Interviewer: The target is a DUF357 domain-containing protein from a Candidatus Aenigmatarchaeota archaeon.

Target sequence: MLEEELEQEIDKWTQRIHVKRKTVVVLDQAQEHLLNNIDAYIADSKHFLEKKDMIRSFEALVWAWSWIEILEELGVLMSKTGTHAE

Starting nanobody, numbered sequentially along the chain: QVQLQESGGGLVQAGGSLRLSCAASGSTSSIHVTGWYRQAPGKLRELVAAIFSDGGTAYADSVKGRFTISRDNAKNTVYLQMNSLKAEDTAVYYCNADAVESLEFLAYWGQGTQVTVSS

Predicted starting complex, target first:
Amino acid sequence: MLEEELEQEIDKWTQRIHVKRKTVVVLDQAQEHLLNNIDAYIADSKHFLEKKDMIRSFEALVWAWSWIEILEELGVLMSKTGTHAE
Amino acid sequence: QVQLQESGGGLVQAGGSLRLSCAASGSTSSIHVTGWYRQAPGKLRELVAAIFSDGGTAYADSVKGRFTISRDNAKNTVYLQMNSLKAEDTAVYYCNADAVESLEFLAYWGQGTQVTVSS
Repeated sequence: MLEEELEQEIDKWTQRIHVKRKTVVVLDQAQEHLLNNIDAYIADSKHFLEKKDMIRSFEALVWAWSWIEILEELGVLMSKTGTHAE
Repeated sequence: QVQLQESGGGLVQAGGSLRLSCAASGSTSSIHVTGWYRQAPGKLRELVAAIFSDGGTAYADSVKGRFTISRDNAKNTVYLQMNSLKAEDTAVYYCNADAVESLEFLAYWGQGTQVTVSS
């Protein structure tokens, strides 16, 4: 049951984070490395999933999502305009 | 791989207009956003405008209302229309594209084109 729930969450959040990641750009190119770190977390999730490490796979997606939202709020990442694209 | 080629830079008087073009070639179907960054002497490379594959856009505050980004999908070309140019717009303008291939995010950059706005 827990393993099935984690697999479902990993699948759901993998789709969500790929959509979200495509909605942002970095404002100052010198801070592009922060976006590269987010991409590394997404890649780590795939790596852990392939090894059946569901906990680390899910954890990596949570980190990637949280960093995107934090960096958007701090103005490091700019979202496309806007609320209409929902 | 994606190659980006900028054109349209040059010298223009303040108040004038220029249109930059960024032609993409190669595996262009993987691009999800194309945009323009600029770098003035002694400054960092900063976002000017971006256009996303769904038509959404982002503009730096300093160019809103003066610059317009657009795309011609048939030509795989993104345009930056720059109106009401000011001396502070003087910079090298770089085309940038972010793509996703096999769940990997990749960034591509053009060589840059100089825009000089004389007073």

Designer: Every structure and outcome here is a model's prediction, untested by experiment.

Interviewer: The first step substitutes F to L at nanobody position 105, whose ring lies against target H18, R21 and D39. What happens?

Designer: Predicted binding is reduced, so the starting design remains the reference, our best so far. Leucine keeps only the contact with target D39, suggesting that the broad ring is needed to span this patch.

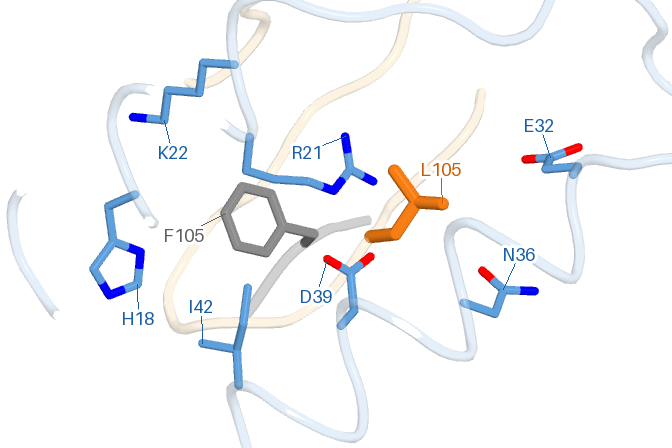
F to L at position 105, old side chain gray and new orange, with target residues including H18, R21 and D39 in blue. In every panel, a dashed line is a polar contact in that particular model; the discussion ignores those that don't recur across predictions.

Interviewer: Next come F to M at position 52, V to Q at 100 and F to E at 105. F52 covers target K22 through V25 and K80, while V100 touches K22.

Designer: The calculation strongly disfavors this and cannot place the nanobody reliably. Losing both rings may be costly, but the substitutions cannot be separated.

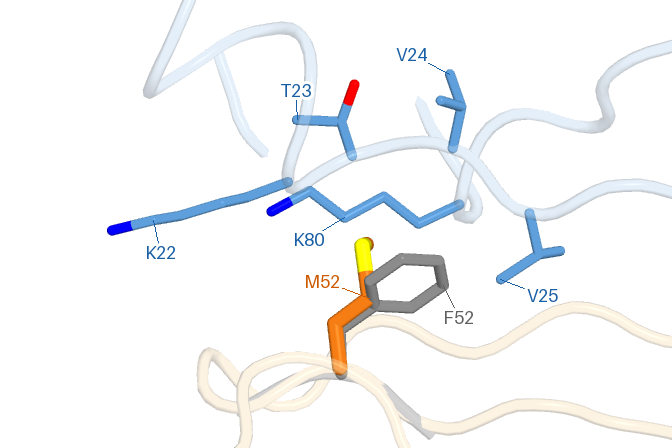
F to M at position 52, overlaid on the reference pose beside target K22 through V25 and K80.

Interviewer: What about G to A at position 56, which grazes target K80 and T81, with F to D at 105?

Designer: By the model, binding is much less likely, and no dependable pose emerges. Aspartate might repel target D39, though the alanine could also contribute.

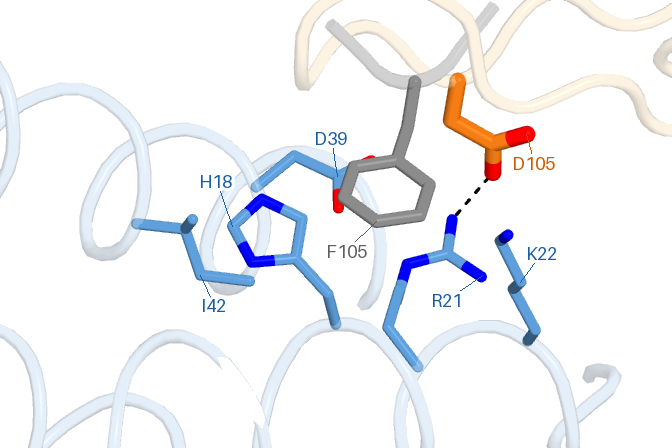
F to D at position 105, near target H18, R21 and D39.

Interviewer: And A to L at position 58, which rests on target M78?

Designer: It is predicted to bind far more weakly. Leucine touches target M78 and K80, but the nanobody shifts, and its F52, D54 and V100 lose contacts. Space here appears limited.

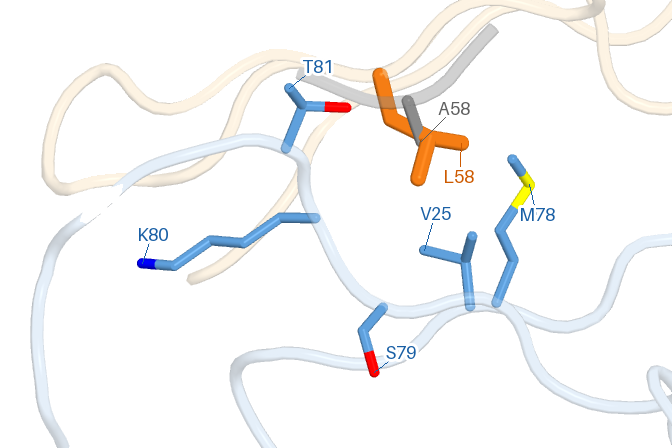
A to L at position 58, near target M78 and K80.

Interviewer: How does E to L at position 104 fare? That glutamate has no steady partner.

Designer: Predicted binding is greatly reduced, with no trustworthy pose. The contacts don't explain why.

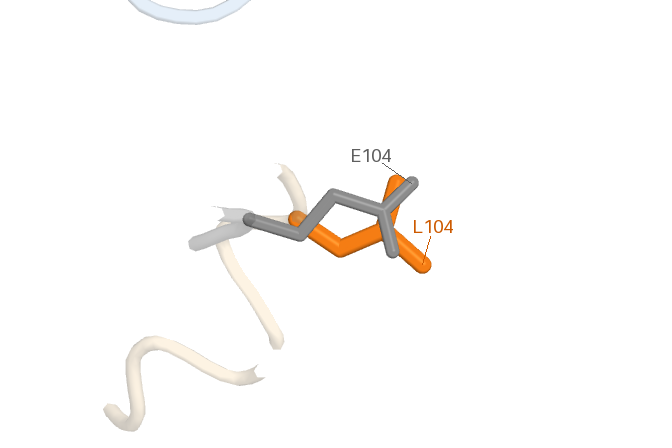
E to L at position 104, overlaid on the reference pose, with no target residue nearby.

Interviewer: Now take S to D at positions 53 and 102, with E to I at 104. Only S102 meets the target, lightly, at K46.

Designer: This is predicted to bind more tightly and becomes the reference. D53 and D102 form salt bridges with target K22 and K46, respectively, and I104 brushes target A43. Nanobody L103 gains target T14 and I42, F105 trades target H18 for I42, and V100 leaves K22. Charge pairing plausibly helps, though no substitution is isolated.

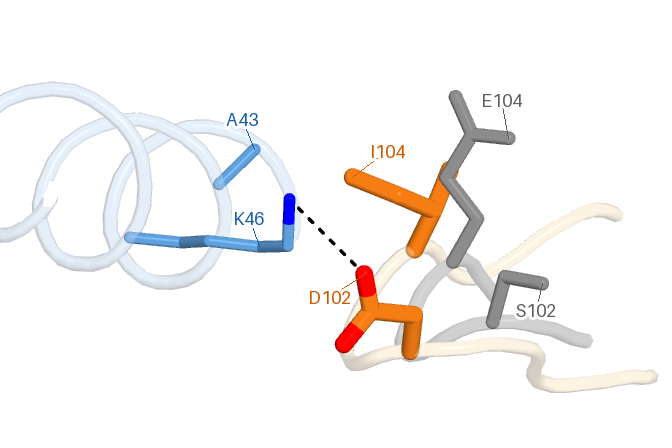
S to D at position 102 and E to I at 104, with target A43 and K46.

Interviewer: What of L to F at position 103, nestled among target T14, H18, I42 and K46?

Designer: Predicted binding is essentially unchanged, so leucine stays. Phenylalanine keeps those partners, although nanobody D102 loses its packing against K46. Either hydrophobic side chain seems to fit.

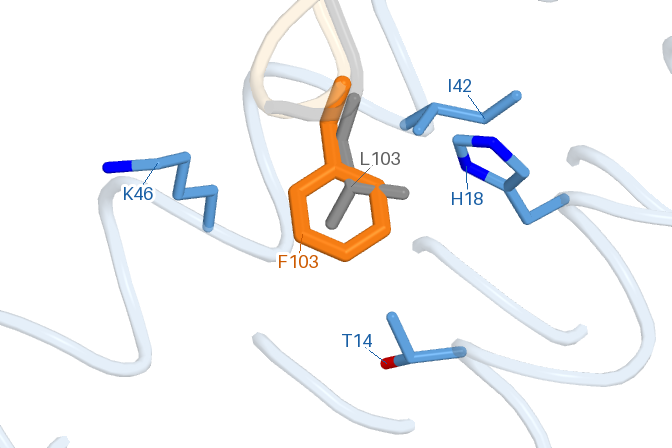
L to F at position 103, among target T14, H18, I42 and K46.

Interviewer: Then G to D at position 56, D to G at 102 and A to K at 107? G56 skims target K80 through T83, D102 pairs with K46, and A107 grazes target E32.

Designer: The model makes binding much less likely and finds no reliable pose. Glycine cannot keep the salt bridge, which may be part of the cost.

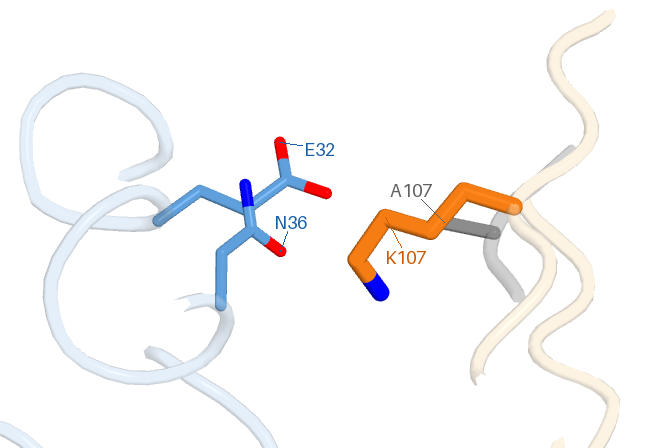
A to K at position 107, overlaid on the reference pose near target E32 and N36.

Interviewer: And I to L at position 104, which just reaches target A43?

Designer: The calculation disfavors it. Leucine finds no steady partner, nanobody D53 loses its salt bridge, and D102 and L103 lose some packing. Isoleucine's branching near the backbone may help shape this CDR3 loop.

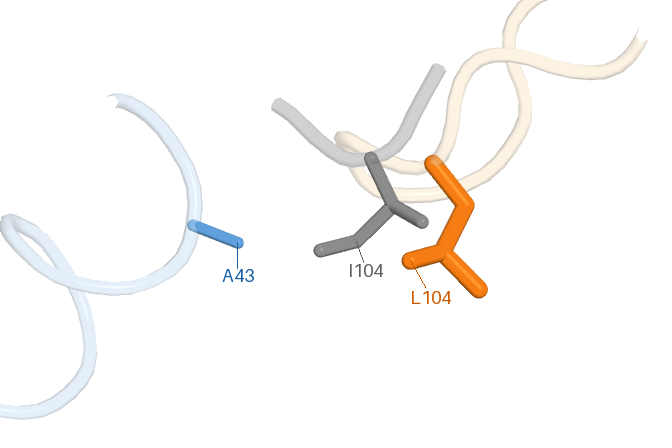
I to L at position 104, beside target A43.

Interviewer: In CDR1, what does H to F at position 32 do? The histidine leans on target K22.

Designer: Predicted binding is improved, and F32 joins the reference. The partner is still K22, so a less polar ring probably suits that lysine's hydrocarbon stem better.

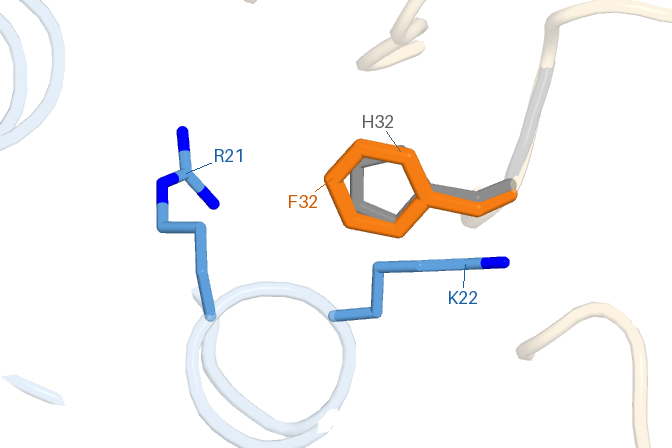
H to F at position 32, beside target R21 and K22.

Interviewer: What about F to D at position 32, against that same lysine?

Designer: That is predicted to bind much more weakly. Aspartate touches target K22 without forming a salt bridge, apparently giving up nonpolar surface for little return.

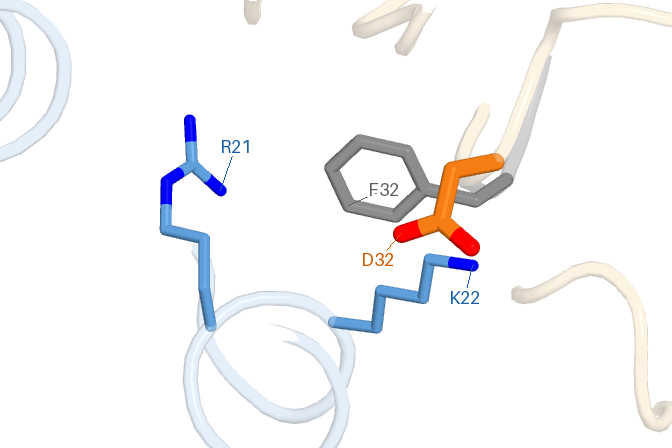
F to D at position 32, beside target R21 and K22.

Interviewer: Next is F to K at position 32 with D to P at 54. D54 has a salt bridge to target K80 and a hydrogen bond to target H84.

Designer: The pair is heavily disfavored by the calculation, leaving the pose uncertain. Lysine may repel target K22, while proline removes the acid and could distort CDR2.

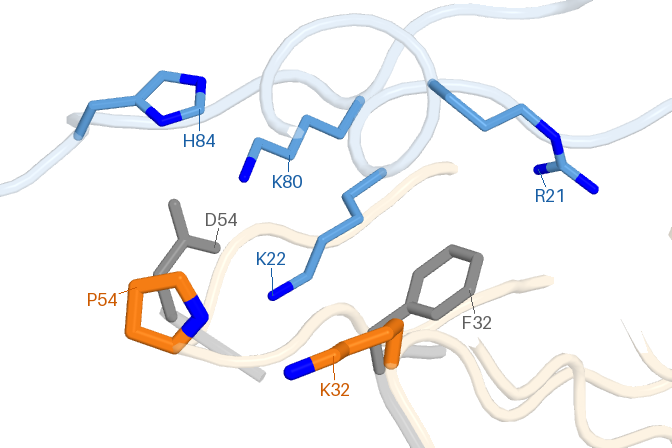
F to K at position 32 and D to P at 54, overlaid on the reference pose near target K22, K80 and H84.

Interviewer: And F to R at position 32 with F to Y at 105? F105 now contacts target R21, D39 and I42.

Designer: Predicted binding is sharply reduced. R32 hydrogen-bonds to the target backbone at K22 and V24, but brings positive charge near target R21. Y105 loses target I42, and nanobody L103 loses T14 and K46. Repulsion and poorer packing could both matter.

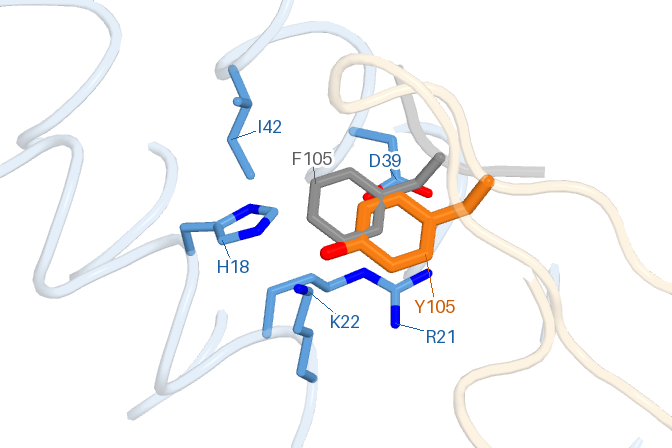
F to Y at position 105, near target R21, D39 and I42.

Interviewer: How about L to F at position 106, which lacks a steady contact, with A to S at 107, beside target E32?

Designer: The calculation finds little difference, so neither is kept. F106 stays unengaged, and S107 hydrogen-bonds to target E32, perhaps merely replacing a bond to water.

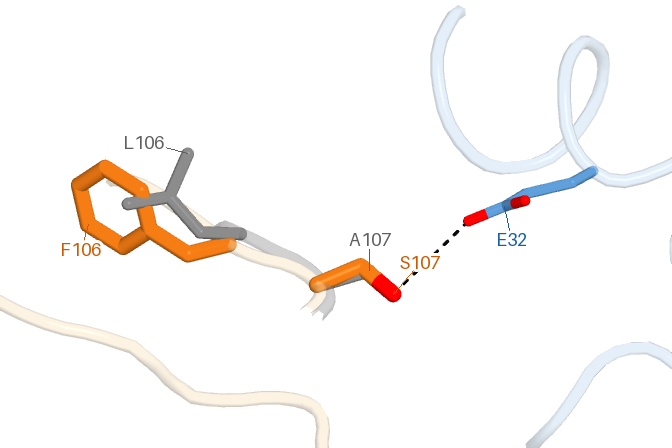
L to F at position 106 and A to S at 107, with target E32.

Interviewer: This step combines F to R at position 52, G to R at 56 and Y to F at 59. F52 spans its broad patch, G56 skims target K80 and T81, and Y59 brushes target M78.

Designer: Binding is far less likely, by the model. R52 retains only target K80, R56 and F59 make glancing contacts, and the framework contacts rearrange. Uncovering target K22 through V25 is one plausible cause.

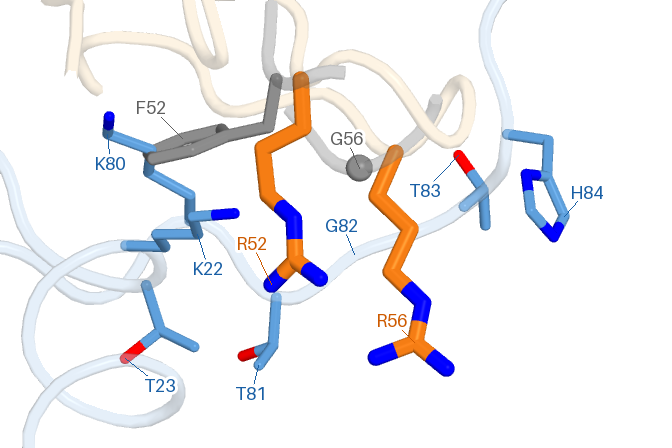
F to R at position 52 and G to R at 56, near target K22, T23 and K80 through H84.

Interviewer: What follows from A to M at position 50, in faint contact with target V25?

Designer: Much weaker predicted binding, without a convincing pose. There is probably no room for methionine.

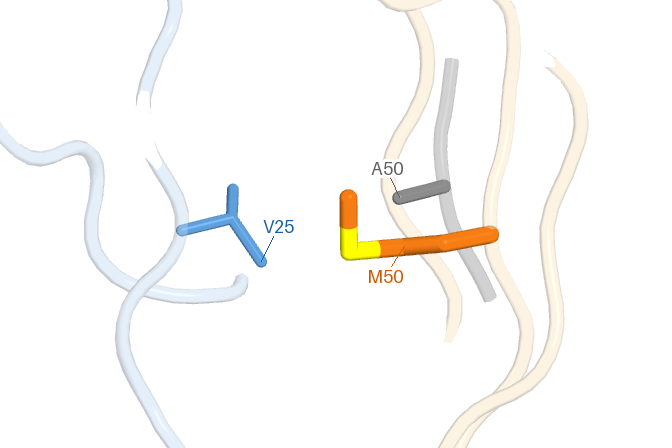
A to M at position 50, beside target V25.

Interviewer: And Y to F at position 59 with D to Q at 98? The old residues lightly touch target M78 and R21, respectively.

Designer: The calculation favors this, and both enter the reference. F59 still only brushes M78, whereas Q98 hydrogen-bonds to R21. That bond may help, but the credit cannot be divided.

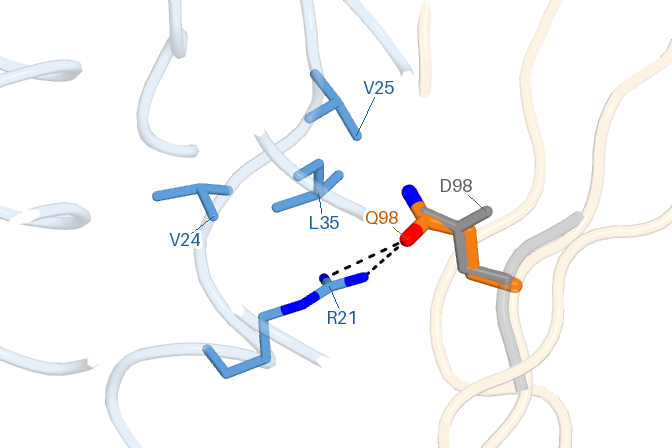
D to Q at position 98, with target R21, V24, V25 and L35.

Interviewer: Consider F to H at position 32, I to E at 104 and A to R at 107, currently touching target K22, A43 and, faintly, E32.

Designer: Predicted binding is greatly reduced. R107 forms salt bridges with target E32 and D39 but approaches the positive R21. H32 keeps its partner, E104 disengages, and nanobody D53 loses its salt bridge. The new bridges apparently cannot offset the other changes.

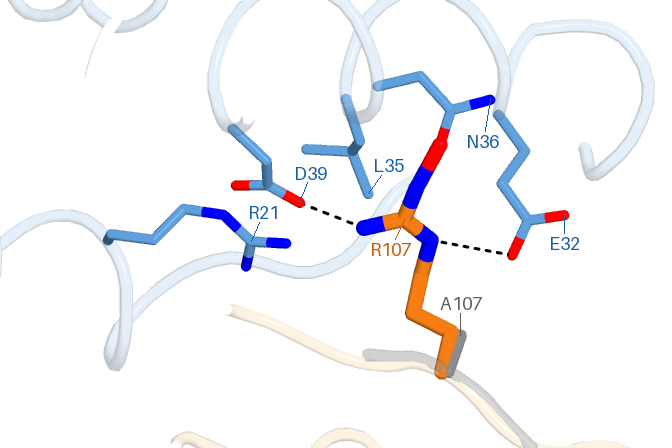
A to R at position 107, near target R21, E32 and D39.

Interviewer: What about F to Y at position 32 and Q to R at 98, the partners of target K22 and R21?

Designer: The variant is predicted to bind far more weakly. It adopts a different pose, with Y32 against target D44 and F48, and R98 against target A40 and Y41 while pairing with D44. Repulsion from target R21 might discourage the original placement.

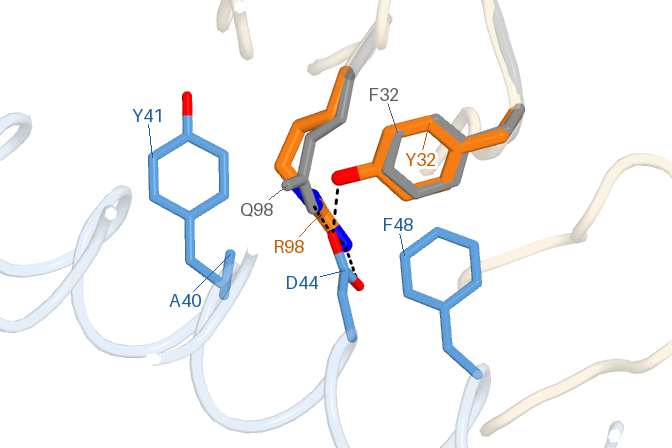
F to Y at position 32 and Q to R at 98, with the reference overlaid on the new pose near target A40, Y41, D44 and F48.

Interviewer: Which design is best overall?

Designer: The one carrying H to F at position 32, S to D at 53 and 102, Y to F at 59, D to Q at 98 and E to I at 104. It is predicted to bind far more tightly than the start, with a confidently modelled interface.

Its sequence: QVQLQESGGGLVQAGGSLRLSCAASGSTSSIFVTGWYRQAPGKLRELVAAIFDDGGTAFADSVKGRFTISRDNAKNTVYLQMNSLKAEDTAVYYCNAQAVEDLIFLAYWGQGTQVTVSS

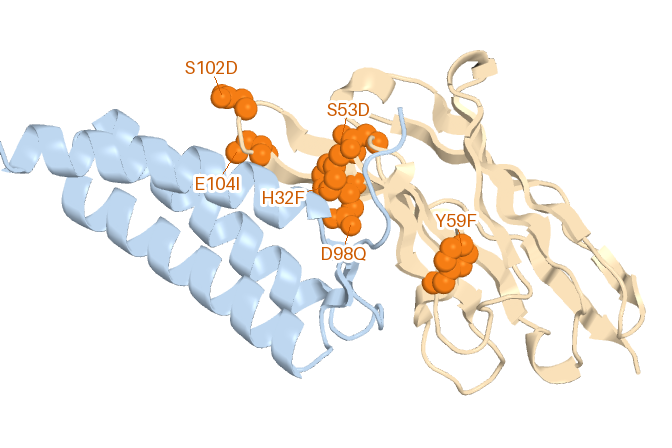
The final complex, target pale blue and nanobody pale orange, with substituted side chains as orange spheres.

Interviewer: So what does this target want from a binder?

Designer: The predictions favor phenylalanine at position 32 against target K22, at 52 across K22 through V25, and at 105 over R21, D39 and I42. Position 103 accepts leucine or phenylalanine, and 104 prefers isoleucine to leucine. Nanobody framework residues Y37, L44, R45, L47 and W109 hold the target stretch from V25 to Q29.

The favored design also places aspartates at 53, 54 and 102 opposite target K22, K80 and K46, and glutamine at 98 beside target R21, though that evidence comes from combined substitutions. The predictions argue against bulk at 50 and 58, against replacing the interface rings with charged side chains, and, less certainly, against positive charge near target R21.